The target is UPF0102 protein GGQ98_001328 from Alphaproteobacteria.

Target sequence: MKRQAAERHGRRAERIAALWLKLKGYRILGQRIRTPAGEIDIVARRGRLLAFVEVKARNSDLDASAALEPARLRRVTRAANLVLGRYIAGCDGARIDALVISKGRLPRHFEGVVDGDWA

Starting antibody Fv, with heavy chain (HC) and light chain (LC) each numbered sequentially: VH: QVQLQQSGPRLVRPSQTLSLTCAISGDSVTSKYATWSWIRQSPSRGLEWLGRTFYIGSWFNDYAVSVKSRITVNPDTSRNQFTLQLNSVTPEDTALYYCARGSVGVNRPASINFEYWGQGTLVTVSS VL: QSALTQPASVSGSPGQSITISCTGTSSEFGAGNWVNWYQQHPDKAPKVLLYEVSKRPSGVSSRFSGSKSGNTASLTISGLQAEDQADYHCSSSSNDRGRVFGGGTKLTVL

Folding the sequences together gives this model.
Amino acid sequence: MKRQAAERHGRRAERIAALWLKLKGYRILGQRIRTPAGEIDIVARRGRLLAFVEVKARNSDLDASAALEPARLRRVTRAANLVLGRYIAGCDGARIDALVISKGRLPRHFEGVVDGDWA
Amino acid sequence: QVQLQQSGPRLVRPSQTLSLTCAISGDSVTSKYATWSWIRQSPSRGLEWLGRTFYIGSWFNDYAVSVKSRITVNPDTSRNQFTLQLNSVTPEDTALYYCARGSVGVNRPASINFEYWGQGTLVTVSS
Amino acid sequence: QSALTQPASVSGSPGQSITISCTGTSSEFGAGNWVNWYQQHPDKAPKVLLYEVSKRPSGVSSRFSGSKSGNTASLTISGLQAEDQADYHCSSSSNDRGRVFGGGTKLTVL
């Protein structure tokens, strides 16, 4: 179900996520990167590690899950593979992360949410 | 055990192209997560990474900014090797050239880089 | 100029401990960048000695240890032996310059 409020929360959450990553020492390489397989919310690197970050905004305490659904993770993985060559320069590794933004709490950053050799 | 064997000319004239080859045994140039680099060493600059090729779902390259406009590193899967081409050389490109194997990690970084090195090739750029 | 600064030389007697420093900026030593150390004997290719600041590959003596504080990494060799006489290079990624090395340190065992 899509709503104007959900889109506004998503944009605010992505701004908060980008700022949070910068505070953790990441350099933002791109946001809302479009690919044939879907959109990547944030592409960032910290040192030699490239991260493709999916941002999740929680709307209520009942939506407390931090995990992304498997189908959504597969789409993000396909999108990341399509642009990997554009961003991998100077890096020795790549990973897919989730960053959960909740009211009244600090952002929660889950590193490496896609297991195994996804590339 | 992985071994890297270099070959190529030791004397190159200024403005020409320096070409070196690194043959791989005990591994494949298409090995997942392996990276194949060229590194040179000179008294004035020490060790200097030049660039690499590697395979993660497709072939990728990246190159040091200092040589980016002049360098190409290519795999050769049929001969299980990779090559360096450095165009428009000057005497400042005189160095001991090494090929080296490193790694790229998926899901978390694999951080042992340059575990295997070739024997080195001293290339002199001079008229 | 090298992005990473090492002393040009260091010396010690057998049995002593010595430390080689490697100094950079937050571009090399900030979060997400990892220091490696290489040992190079005369007329030989470098060989990895330490990775991820302090981890030892199989076959590397526990006499070699590493640490990092701020923008300085250190390699310490305890119980110095004659075969430790070599050049030592640090390396890291740089946020803006790709992969970089220090200028190297010649260790002399007296």

Every binding outcome here comes from a prediction, and the structures too are computed rather than measured.

## Trial 1: HC K32N, LC N33R

HC K32, in CDR-H1, grazes target A119, while LC N33, in CDR-L1, hydrogen-bonds to the backbone of target R48. The variant ranks worse than the start, which remains the current lead. It yields no reliable pose, though placing arginine beside an arginine-rich target segment may cause repulsion.

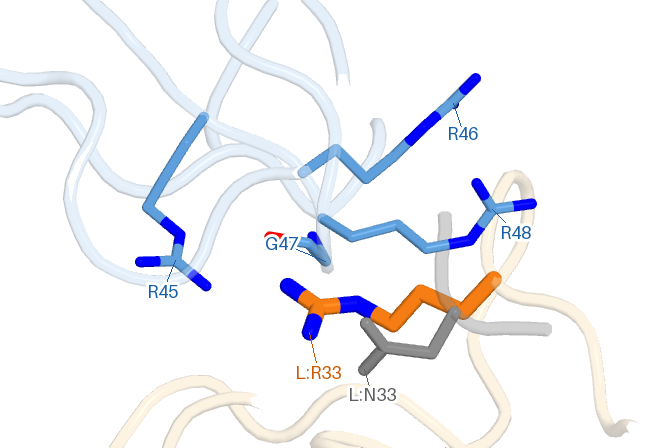
LC N33R overlaid on the earlier pose near target R45 to R48, with the old side chain gray, the new orange and target residues blue. Only one of the repeated predictions is pictured each time, with dashes for its possible hydrogen bonds; the text follows the consensus of the predictions, so the two can differ.

## Trial 2: LC N95S

In CDR-L3, LC N95 lightly touches target R27, R45 and G47. Predicted affinity falls sharply with serine. The complex cannot be placed confidently, and such faint contacts do not explain the loss.

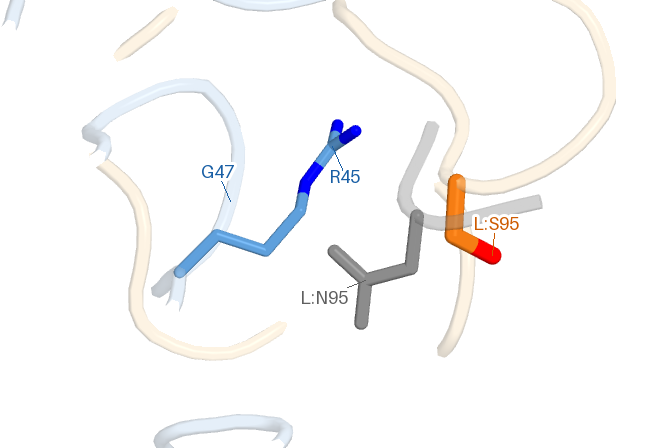
LC N95S near target R45 and G47.

## Trial 3: HC V104I

HC V104, in CDR-H3, rests against target D92. The modelled interface improves, making this the current lead. Isoleucine keeps that contact and also reaches target I88 and G93, so its extra carbon probably fills spare room.

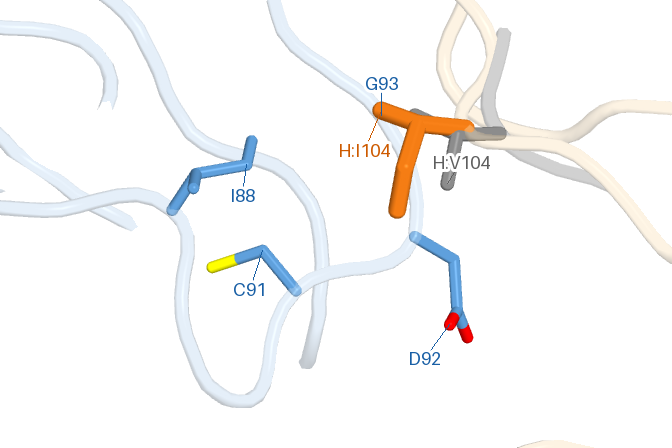
HC V104I with target I88, C91, D92 and G93.

## Trial 4: HC R52T, LC S94D

HC R52, in CDR-H2, forms a salt bridge with target D92 and hydrogen-bonds to the C91 backbone, despite lying near positively charged R48. LC S94 brushes target R48. The pair ranks far lower, with no dependable pose. Threonine has neither arginine's charge nor its reach, a plausible cause, although the LC mutation may contribute.

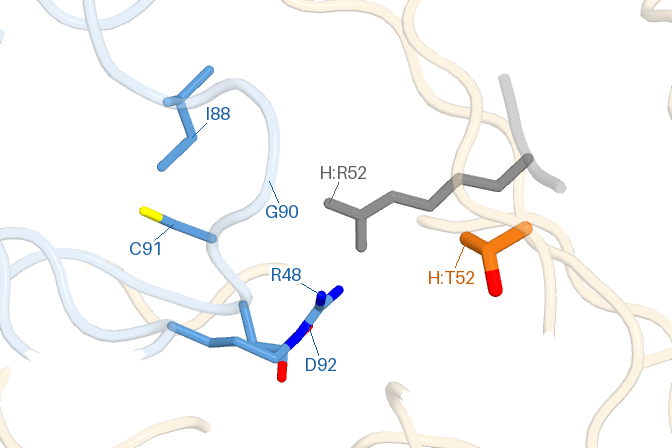
HC R52T near target R48, C91 and D92.

## Trial 5: HC R52Q, LC G98L

Glutamine now replaces the salt-bridging HC arginine, and leucine replaces a CDR-L3 glycine that skims target R48. This is predicted to weaken binding greatly, and the pose is uncertain. Both neutral replacements suggest that the charge at HC 52 matters, but neither is tested alone.

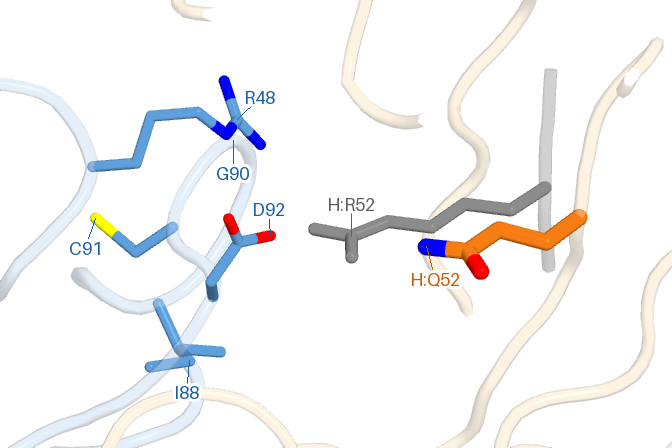
HC R52Q near target R48, C91 and D92.

## Trial 6: HC V106L, LC S93T

HC V106 lies against target D117, W118 and A119; LC S93 contacts target R48 and hydrogen-bonds to D92. The ranking is essentially unchanged, so the current lead stays. Leucine adds contact with target A94, while threonine loses the hydrogen bond. A gain and a loss may cancel.

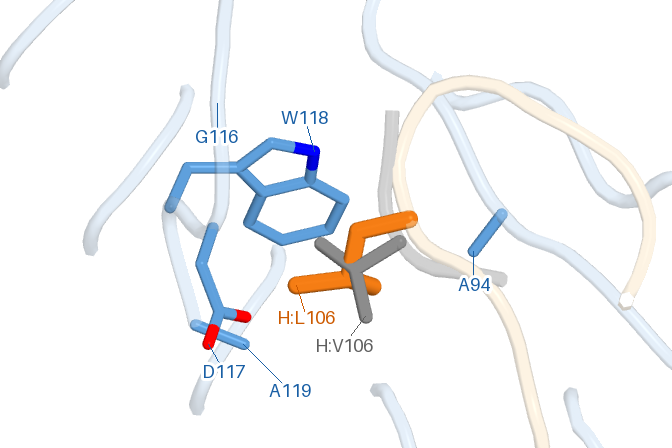
HC V106L with target A94 and G116 to A119.

## Trial 7: HC N107S, LC N33M

HC N107 pairs backbone to backbone with target A94, hydrogen-bonds to the V114 backbone and touches W118. LC N33 now only grazes target G47 and R48. Predicted affinity falls. Serine instead contacts target G116 and hydrogen-bonds to D117, while methionine rests on target G47. The altered CDR-H3 bonding could be responsible, as could the methionine.

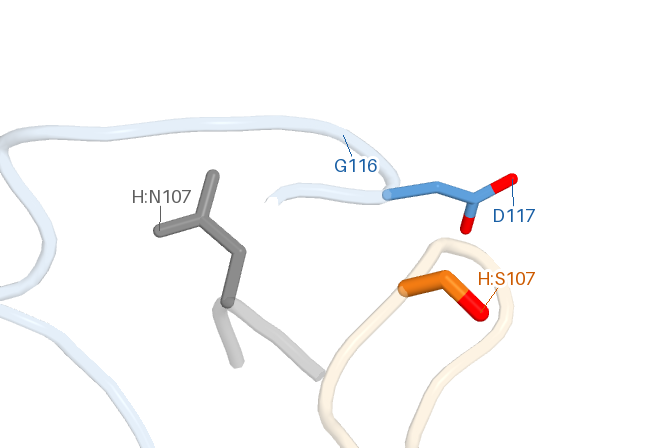
HC N107S near target G116 and D117, with the old binder overlaid on the new pose.

## Trial 8: HC N107I, LC G98Q

The HC asparagine bonded to target A94 and V114 becomes isoleucine, and the LC glycine beside target R48 becomes glutamine. The variant ranks far worse and gives no trustworthy pose. A branched side chain might distort CDR-H3, or LC 98 might need glycine's flexibility.

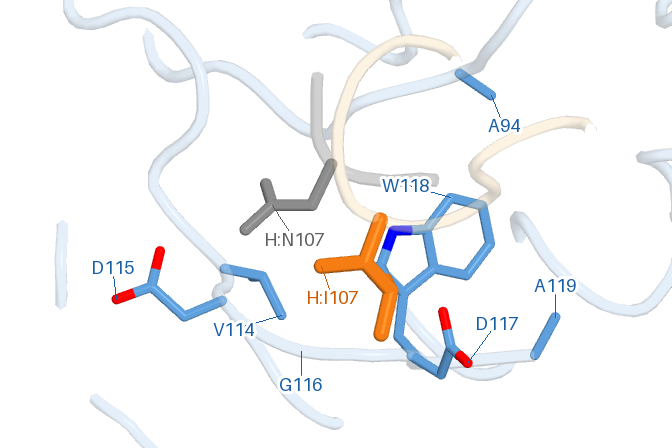
HC N107I near target A94, V114 and W118.

## Trial 9: HC S58K/F60H

Both positions belong to CDR-H2: S58 has no persistent target contact, and F60 leans on target G85. Predicted affinity rises substantially, and both mutations join the current lead. Histidine contacts target G85 and I88 and hydrogen-bonds to the G85 backbone, whereas lysine only skims G85. LC W34 also gains contact with target L49 and G93. A ring that can both pack and bond to exposed backbone probably helps, though its effect is not isolated.

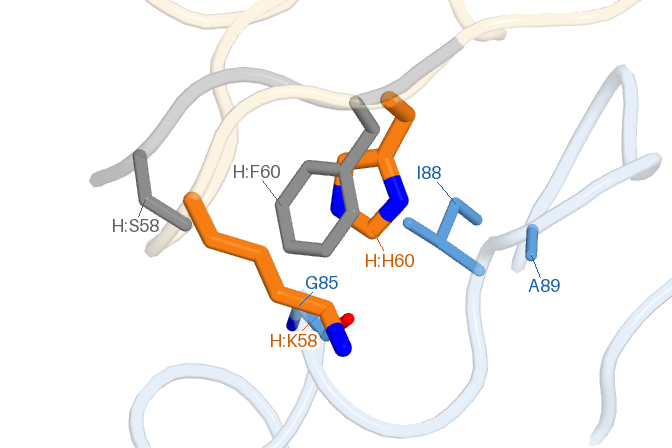
HC S58K/F60H with target G85, I88 and A89.

## Trial 10: HC K32R, LC A31Y

HC K32 makes glancing contact with target N81 and A119, as LC A31 does with target R46, G47 and L49. The pair ranks higher and becomes the current lead. Arginine hydrogen-bonds to both the backbone and side chain of target N81, and tyrosine lies against target R46 and G47. Either arginine's extra hydrogen-bond donors or tyrosine's broad ring could account for the gain.

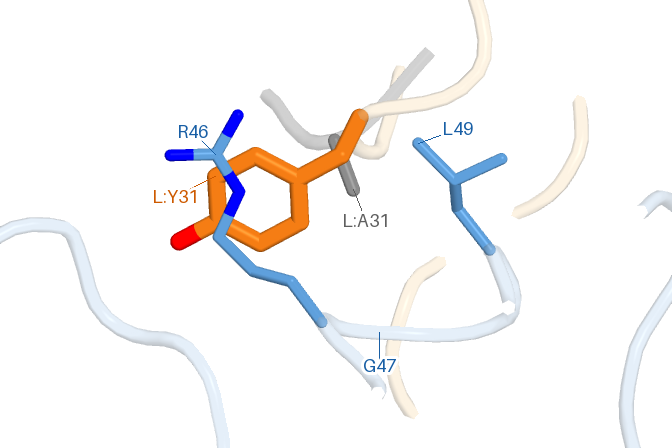
LC A31Y with target R46, G47 and L49.

## Trial 11: HC N107H, LC S94R

HC N107 still bonds to target A94 and V114, and LC S94 sits at the edge of target R48. The modelled interface deteriorates markedly. Histidine engages target D115 and G116 instead, and CDR-H1 loses hydrogen bonds to target N81. The new LC arginine merely brushes target R48. Histidine's bulk and repulsion between the arginines are both possible causes.

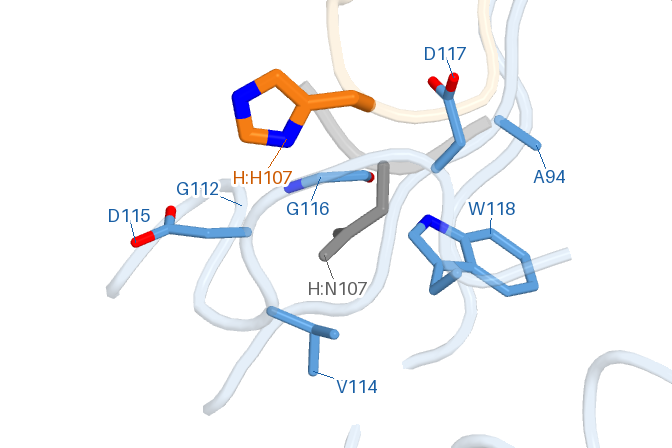
HC N107H with target A94, V114, D115 and G116.

## Trial 12: HC V106I/S111K

Within CDR-H3, V106 touches target W118, and S111 makes no lasting target contact. Predicted affinity holds about level, and neither mutation is kept. Isoleucine still meets target W118 and lysine finds no steady partner, which probably explains the similar ranking.

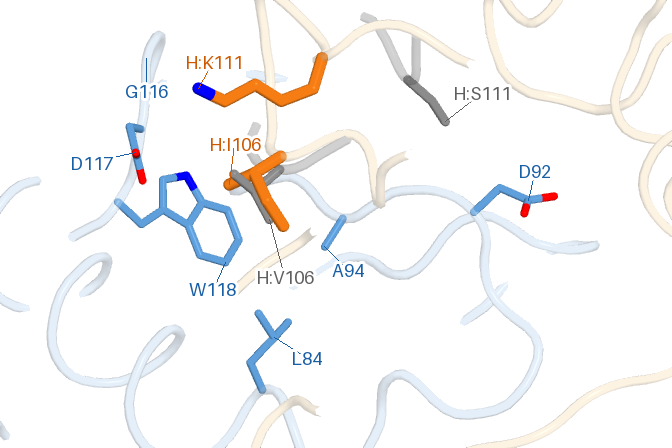
HC V106I/S111K with nearby target residues, including A94 and W118.

## Trial 13: HC I56F, LC Y31I

HC I56 sits against target helix residues L84 and G85, while LC Y31 covers target R46 and G47. This combination ranks much lower. Phenylalanine contacts target L84 and I88, isoleucine contacts target R46 and L49, and CDR-H1 loses interactions with target N81 and L84. The larger HC residue may displace the neighbouring loop, or the LC ring may be missed.

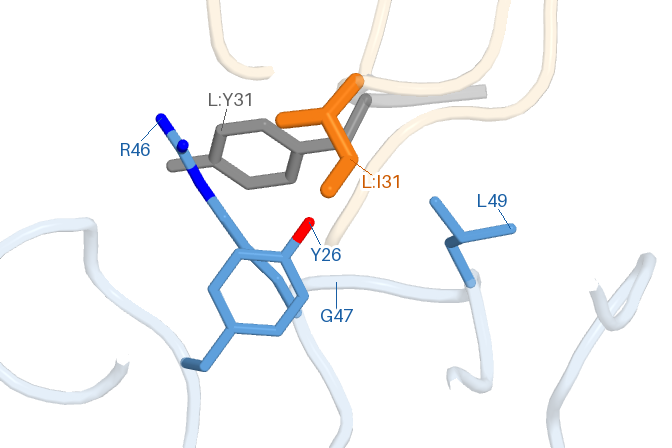
LC Y31I with target Y26, R46, G47 and L49.

## Trial 14: LC N95L

In the current lead, LC N95 rests on target G47. Leucine is predicted to weaken binding severely. It keeps that contact, so the contacts offer no explanation. Since serine also fares badly here, asparagine may support the shape of CDR-L3.

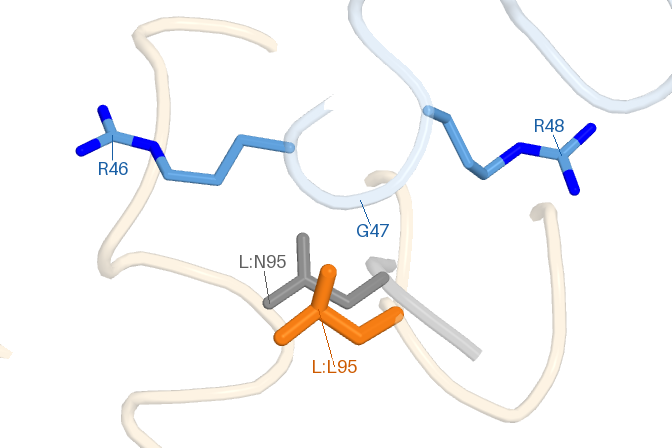
LC N95L with target R46, G47 and R48.

## Trial 15: HC N107G

This mutation removes the side chain from HC N107, the residue bonded to target A94 and V114. The variant ranks about the same, leaving the current lead in place. Glycine loses those bonds and only grazes target G116. The bonds therefore seem dispensable, and earlier losses involving this position may reflect unsuitable side chains or the accompanying LC mutations.

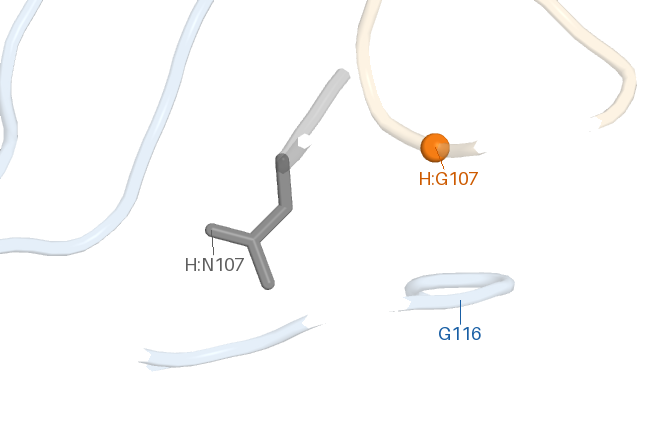
HC N107G near target G116, with the old binder overlaid on the new pose.

## What the target wants

The best design is that of trial 10, carrying HC K32R/S58K/F60H/V104I and LC A31Y. It ranks far better than the start.

Final sequence: VH: QVQLQQSGPRLVRPSQTLSLTCAISGDSVTSRYATWSWIRQSPSRGLEWLGRTFYIGKWHNDYAVSVKSRITVNPDTSRNQFTLQLNSVTPEDTALYYCARGSIGVNRPASINFEYWGQGTLVTVSS VL: QSALTQPASVSGSPGQSITISCTGTSSEFGYGNWVNWYQQHPDKAPKVLLYEVSKRPSGVSSRFSGSKSGNTASLTISGLQAEDQADYHCSSSSNDRGRVFGGGTKLTVL

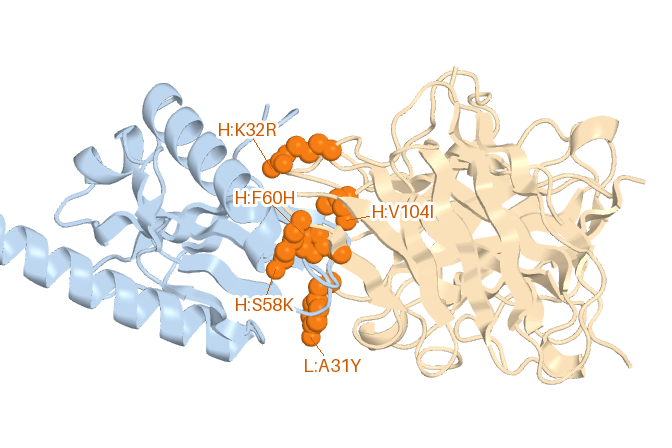
The final complex, with the target pale blue, the binder pale orange and side chains that differ from the start as orange spheres.

The predictions favor arginine at HC 52 opposite target D92, with HC G105 bonding to the backbone of target D92 and A94. Around target L84 to I88, they favor hydrophobic HC F54, I56 and I104, flanked by hydrogen-bonding residues: HC R32 and Y33 at target N81, and HC H60 at target G85. Aromatic LC Y31 and W34 cover target R46 to L49. Of the retained mutations, only HC V104I is tested alone.

HC 106 appears to accept valine, leucine or isoleucine against target W118, and HC 107 tolerates glycine. The predictions most clearly disfavor replacing LC N95. On the weaker evidence of paired mutations, they also disfavor neutralizing HC R52, enlarging HC I56 or LC G98, and adding charge at LC 33 or 94 beside target R48.